Mutating a minibinder against a bacterial SMI1/KNR4 family protein

Target SMI1/KNR4 family protein: MAPNDIATIESALGFFLPKSYVDVVTNYPAELANTEAPDFGLFDDPTLIIDANRTVRTDGYCGEPWPDQYVIIGENGCGDYYVVTKNATQFSVGFADHEAMECNPFASNLDEFVAKLIVEQNGG

Starting binder: MSEEIKKFLKLLVRYVFVLQIIKNRRYRREVVDRLFEEVENFEFEEEDEEIAEEIEEILEEVEEIAKIKDLKEKQMKMKEVHEKLQKIYNN

Backbone model:
């Protein structure tokens, strides 16, 4: 993803993206680029990022208000989202589960998140 | 509106919202089937007849939207259904 795309996303959403997240997507992992991960894992398309974040912030998530602190960075295509926290000093990745209605820890940092997605794309 | 119907409407709002955002075709069909089963199994009281009719209209719309092939059009139509159901819930 190009640096200019970051400015487009931030303008559309009305907040700054976490720097660690920006660093990852502007140097999108080569191991994920030719997999399904840009669509079902870690978004690499500004439109997908803007649309997902706007939807939950405008319409709520599964009948509940979306917590302002969570930024959607990816999805599994089954109604669940991967999230990071705005302005956090730690950059853990959470999993917003539409069935449990909970945001559970998924990865302790973005490097671990990417590693988990690479494992998933290679079938384990 | 009774607490039972209010909880049920909230459950339906969750189903319809999820149907708006699901991209996996097989899972979306599963969720549609669950939605229909939930409504079929819910026992409406006589005083809830108007709400029951509105819910049946929602299900008819969901069924028609399920036939749409274009994912983007399907999602946009489901968003409209979600908004309609939210109005019923917020009554």
């Amino acid at each position: 993803m190009a640096p200019n795309d970051i400015a487009t996303i931030e303008s559309a959403l009305g907040f700054f993206l976490p720097k660690s997240y920006v660093d990852v997507v502007t140097n999108y992992p080569a191991e994920l680029a030719n997999t399904e991960a840009p669509d079902f894992g870690l978004f690499d398309d500004p439109t997908l990022i803007i649309d997902a974040n706007r939807t939950v912030r405008t319409d709520g998530y599964c009948g509940e208000p979306w917590p302002d602190q969570y930024v959607i960075i990816g999805e599994n295509g089954c109604g669940d989202y991967y999230v990071v926290t705005k302005n956090a000093t730690q950059f853990s990745v959470g999993f917003a589960d539409h069935e449990a209605m909970e945001c559970n820890p998924f990865a302790s940092n973005l490097d671990e998140f990417v590693a988990k997605l690479i494992v998933e794309q290679n079938g384990g | 509106m009774s607490e039972e119907i209010k909880k049920f409407l909230k459950l339906l709002v969750r189903y319809v919202f999820v149907l708006q955002i699901i991209k996996n075709r097989r899972y979306r069909r599963e969720v549609v089937d669950r939605l229909f089963e939930e409504v079929e199994n819910f026992e409406f009281e006589e005083e809830d007849e108007e709400i029951a009719e509105e819910i049946e209209e929602i299900l008819e719309e969901v069924e028609e939207i399920a036939k749409i092939k274009d994912l983007k059009e399907k999602q946009m139509k489901m968003k409209e259904v979600h908004e309609k159901l939210q109005k019923i819930y917020n009554n």

Nothing here was measured in a lab: both the structures and the effect of each mutation are computed predictions.

Trial 1. K10R+R14Y+R34M changes three basic binder residues. In helix 1, K10 forms a salt bridge with target E64 and R14 lies against target C62 and M101; in helix 2, R34 pairs with target E99. The variant ranks far lower, with no reliable docking, so the starting design remains the baseline. Removing two positive charges beside acidic loops may be responsible.

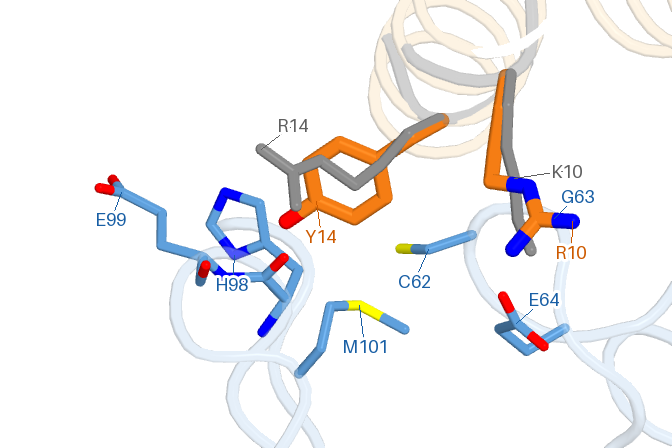
R14Y and K10R overlaid on the baseline pose near target C62, E64 and M101, with old side chains gray, new ones orange and target residues blue. Throughout, dashed lines are the polar contacts of just the one model drawn; the text follows the consensus of the predictions, so the two can differ.

Trial 2. F17L+I22W+R34F alters F17, which rests on target T55, G60, Y61 and C62, the loop residue I22, which touches target C78, and R34, the partner of target E99. The calculation strongly disfavors it and cannot place the binder confidently. A lost ring, a crowded loop or a broken salt bridge could each explain this.

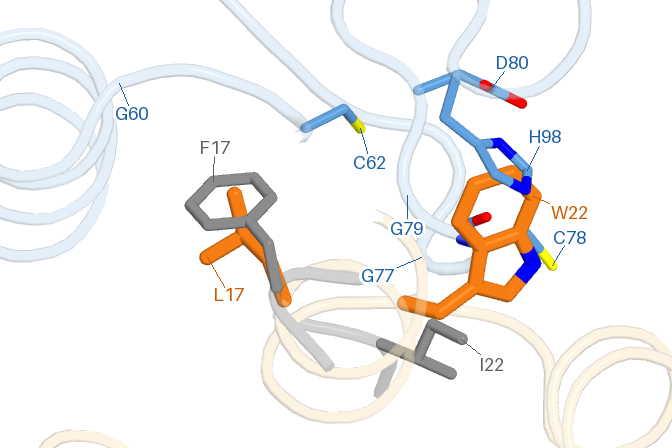
F17L and I22W overlaid on the baseline pose near target G60, C62 and C78.

Trial 3. F17M+K79L replaces the same ring along with K79, whose salt bridge links helix 4 to target D59. It is predicted to impair binding severely, and no dependable pose emerges. Methionine probably covers the target loop less well than a flat ring, and leucine cannot pair with aspartate.

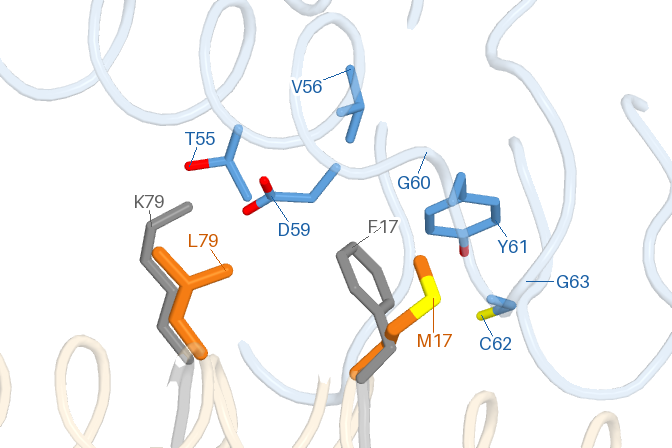
F17M and K79L overlaid on the baseline pose near target D59, Y61 and C62.

Trial 4. I21V+K79R trims I21, which sits against target G79 and Y81, and exchanges the lysine paired with target D59. The pair is predicted to be advantageous and becomes the baseline. R79 keeps the salt bridge and also packs against D59, while V21 only grazes target T55, E75, G79 and Y81. Binder Q20 gains a hydrogen bond to D59, and binder F17 leaves target T55 and G60. A closer hold on D59 may underlie the gain, though either mutation could contribute.

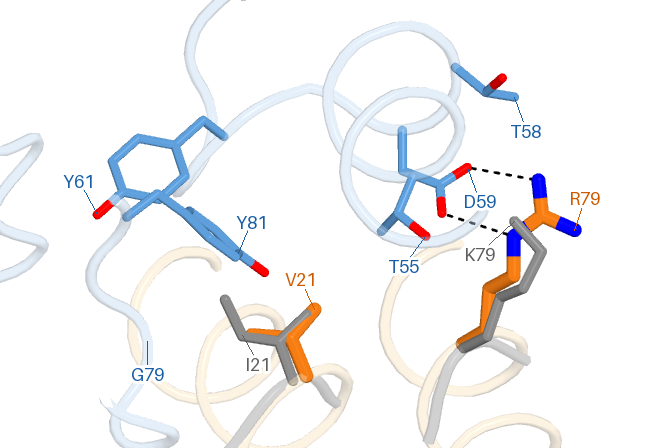
I21V and K79R with target T55, D59, G79 and Y81.

Trial 5. K23L+Y27K changes two well-connected residues. In the binder loop, K23 lies against target F40 and E75, forms a salt bridge with E75, and shares a backbone hydrogen bond with target G77. In helix 2, Y27 rests on target C78 and H98 and hydrogen-bonds to H98 and E99. The result ranks far below the baseline, without a credible pose. Both originals combine packing with polar bonding, which their replacements probably cannot match.

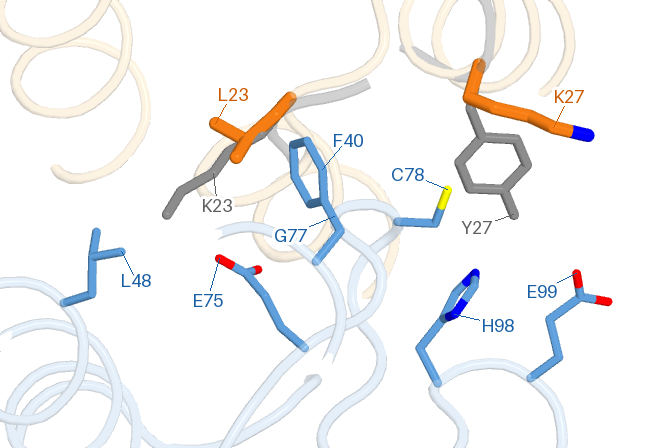
K23L and Y27K overlaid on the baseline pose near target F40, E75, H98 and E99.

Trial 6. K10A+V21Q+K23F replaces the lysines paired with target E64 and E75, and the valine lightly touching target G79 and Y81. This is predicted to be highly damaging, leaving the docking uncertain. Neither salt bridge can survive, and glutamine may be too long or polar for position 21.

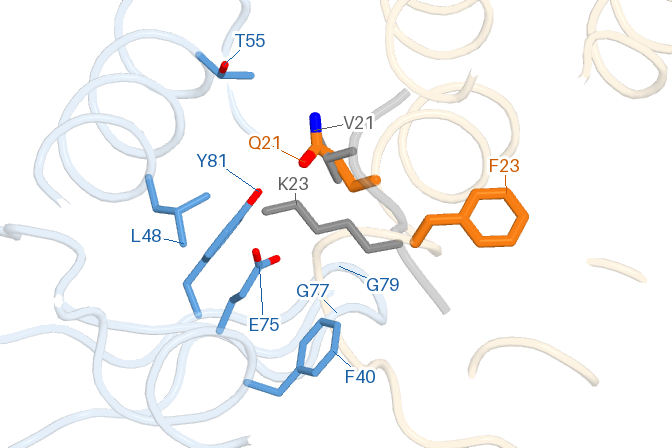
K23F and V21Q overlaid on the baseline pose near target F40, E75 and Y81.

Trial 7. R14I+V21H+Q86E alters R14, now resting on target C62, V21 beside target Y81, and Q86, a helix 4 residue that just brushes target D59. The variant is heavily disfavored by the calculation and finds no secure placement. Plausibly, isoleucine lacks arginine's reach, histidine crowds position 21, or the new glutamate repels D59.

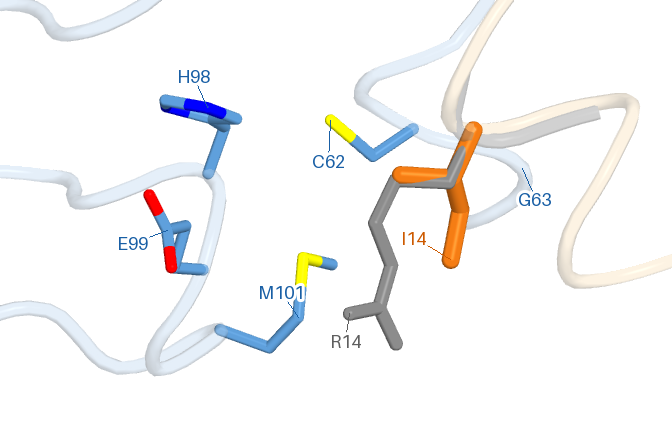
R14I overlaid on the baseline pose near target C62, H98 and M101.

Trial 8. Y27R+R34I exchanges the tyrosine bonded to target H98 and E99 and the arginine paired with E99. Predicted binding is greatly impaired, with no trustworthy pose. An arginine at 27 might seem a natural partner for E99, but charge there apparently cannot compensate for losing both the ring and R34.

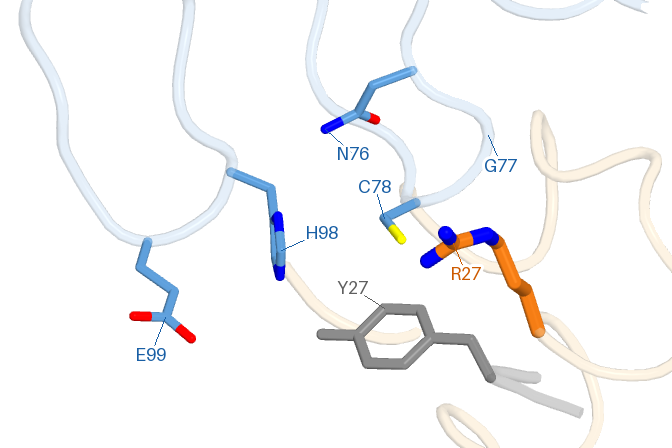
Y27R with target C78, H98 and E99.

Trial 9. K10F+R34E replaces the binder's partners for target E64 and E99. It ranks much lower, and the binder's position is unresolved. Both salt bridges are forfeited, and a glutamate facing E99 would likely turn attraction into repulsion.

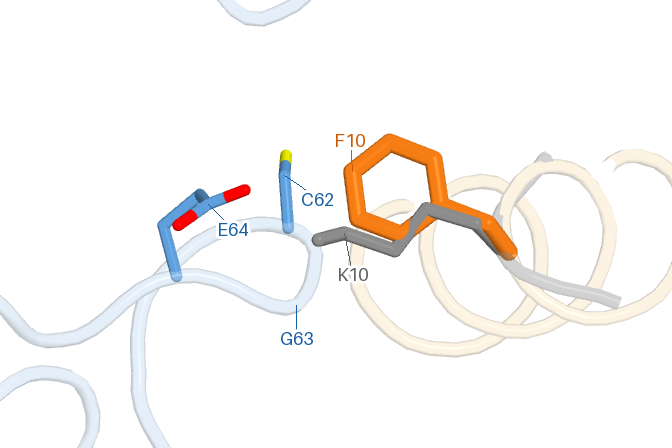
K10F overlaid on the baseline pose near target C62, G63 and E64.

Trial 10. I22V+K23N+Y27I changes I22 on target C78, K23 on target F40 and E75, and Y27 on target C78, H98 and E99. The calculation strongly disfavors the combination and offers no convincing complex. All three side chains shrink, presumably loosening the packing while removing the lysine's charge and the tyrosine's hydroxyl.

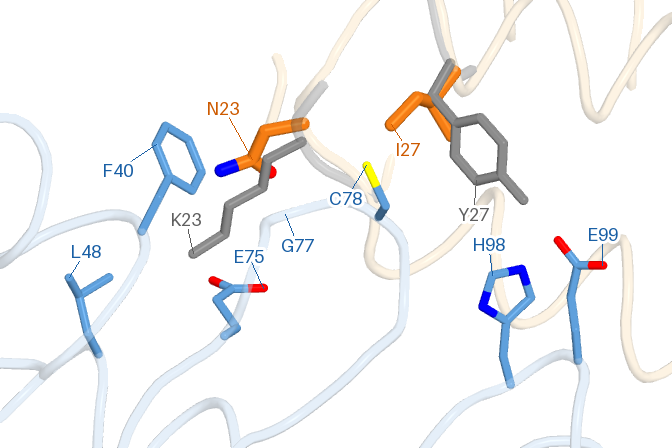
K23N and Y27I overlaid on the baseline pose near target F40, E75, C78 and H98.

Trial 11. K10N+Q20F+I22Q alters K10's salt bridge to target E64, Q20's hydrogen bond to target D59 and I22's contact with target C78. The set is predicted to be very damaging, and docking is unreliable. The chemistry looks mismatched, with a nonpolar ring facing a carboxylate and an amide replacing a hydrophobic contact.

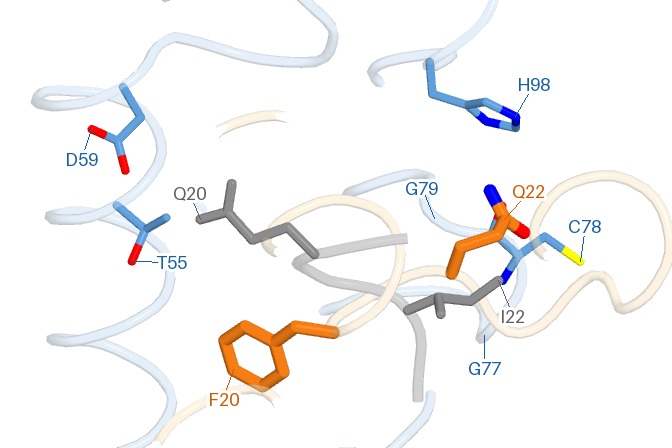
I22Q and Q20F with target D59, G77 and C78.

Trial 12. V18L+F36V lengthens V18, which touches target H98 from helix 1, and shrinks F36, a helix 2 residue with no lasting target contact. This is predicted to improve binding and is carried forward as the baseline. L18 reaches target C62 as well as H98, and binder R14 gains a hydrogen bond to the H98 backbone. Leucine probably fills the space between these loops better. V36 still makes no steady contact, and its contribution is unknown.

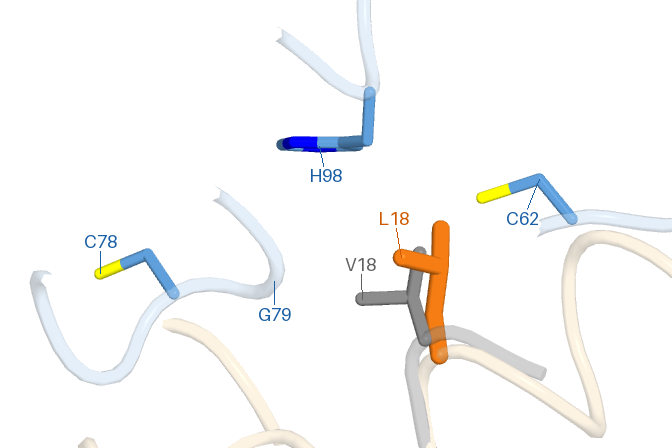
V18L with target C62, C78 and H98.

Trial 13. L18Q+V21W replaces the leucine bridging target C62 and H98 and the valine skimming target G79 and Y81. The variant falls far below the baseline, with no well-defined pose. Glutamine may be too polar for leucine's place, and tryptophan too bulky for valine's.

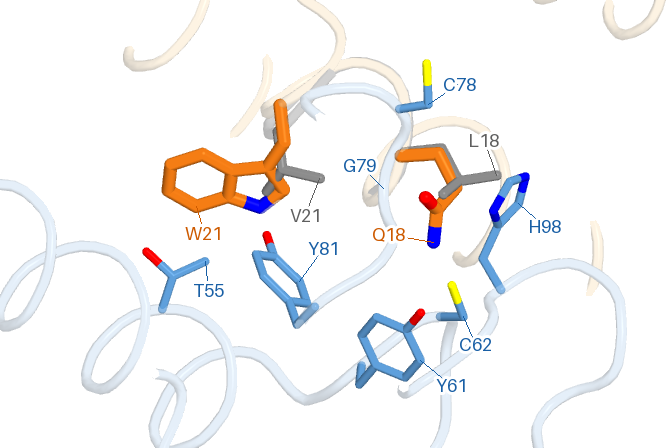
L18Q and V21W overlaid on the baseline pose near target C62, Y81 and H98.

Trial 14. Q20R+K74R+E83L changes Q20, hydrogen-bonded to target D59, and two helix 4 residues: K74, with no persistent target contact, and E83, whose negative charge sits near D59. The calculation favors this variant, making it the baseline. R20 forms a salt bridge with D59, while R74 and L83 make no steady target contact. Adding attraction and removing repulsion around D59 is the likely reason, though the effects cannot be separated. The gain comes despite binder K10 losing its salt bridge to target E64.

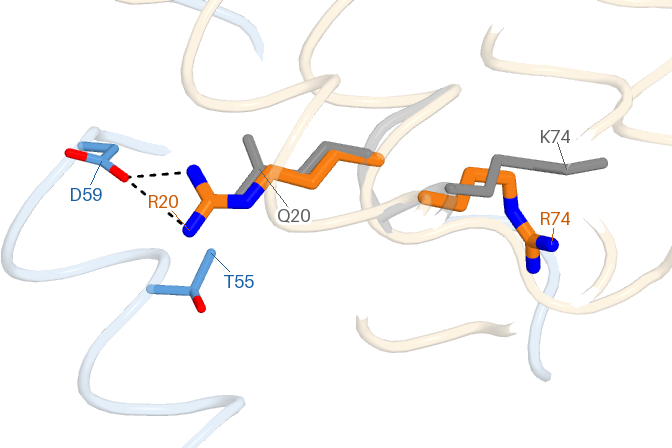
Q20R and K74R with target T55 and D59.

Trial 15. F17Y+L18Y puts tyrosines in place of F17, now against target V56, Y61 and C62, and L18, against target C62 and H98. It is predicted to impair binding sharply, and the pose is uncertain. The extra bulk or the hydroxyls may fit poorly in this closely packed patch.

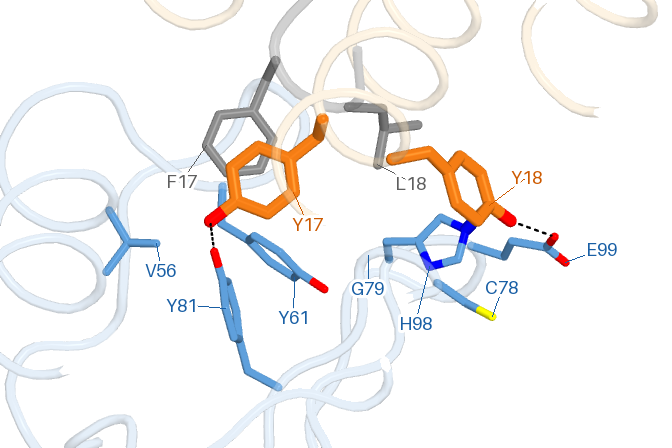
F17Y and L18Y with target V56, Y61 and H98.

Trial 16. V13L+K23Y enlarges V13, which grazes target G63 from helix 1, and replaces the lysine on target F40 and E75. The pair ranks far lower and yields no reliable complex. Tyrosine, like the other neutral residues tried at 23, cannot form the E75 salt bridge, though crowding by leucine may also matter.

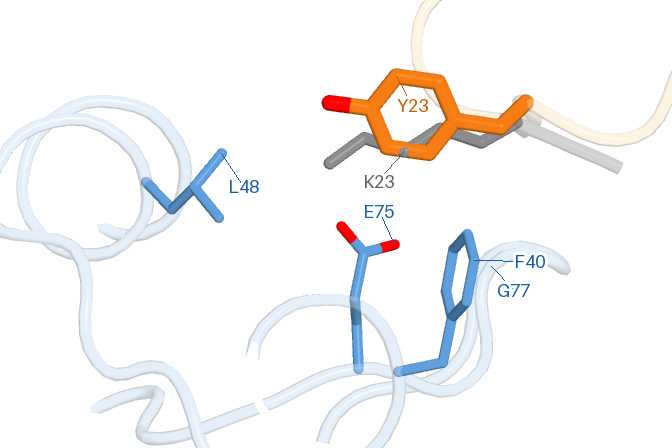
K23Y with target F40, L48, E75 and G77.

The best design comes from trial 14 and carries V18L+Q20R+I21V+F36V+K74R+K79R+E83L. It ranks far above the start, with a confidently predicted interface.

Final binder: MSEEIKKFLKLLVRYVFLLRVIKNRRYRREVVDRLVEEVENFEFEEEDEEIAEEIEEILEEVEEIAKIKDLKERQMKMREVHLKLQKIYNN

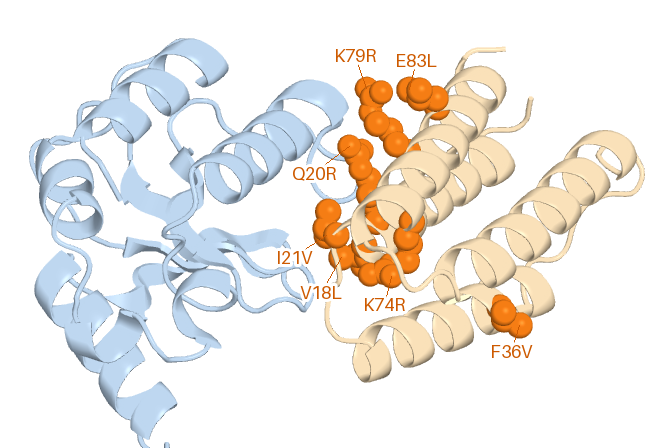
The whole final complex, with the target pale blue, the binder pale orange and side chains that differ from the start as orange spheres.

The predictions favor a hydrophobic center on binder helix 1: phenylalanine at 17 against target V56, Y61 and C62, leucine at 18 between target C62 and H98, and a small valine at 21. They favor keeping binder I22 and N24 against target C78, the backbone bonds from binder K23 and N24 to target G77, and binder Y27 and R14 bonded to target H98. Around this center they favor positive side chains facing the target's acids: R20 and R79 at D59, K23 at E75 and R34 at E99. The salt bridge to target E64 appears dispensable.

The changes to avoid, by these predictions, are acidic binder residues near target D59 or E99, bulky or polar residues at binder 18 and 21, and replacement of binder R14, F17, I22, K23, Y27 or R34. Every trial combined mutations, so each preference at a single position remains an inference.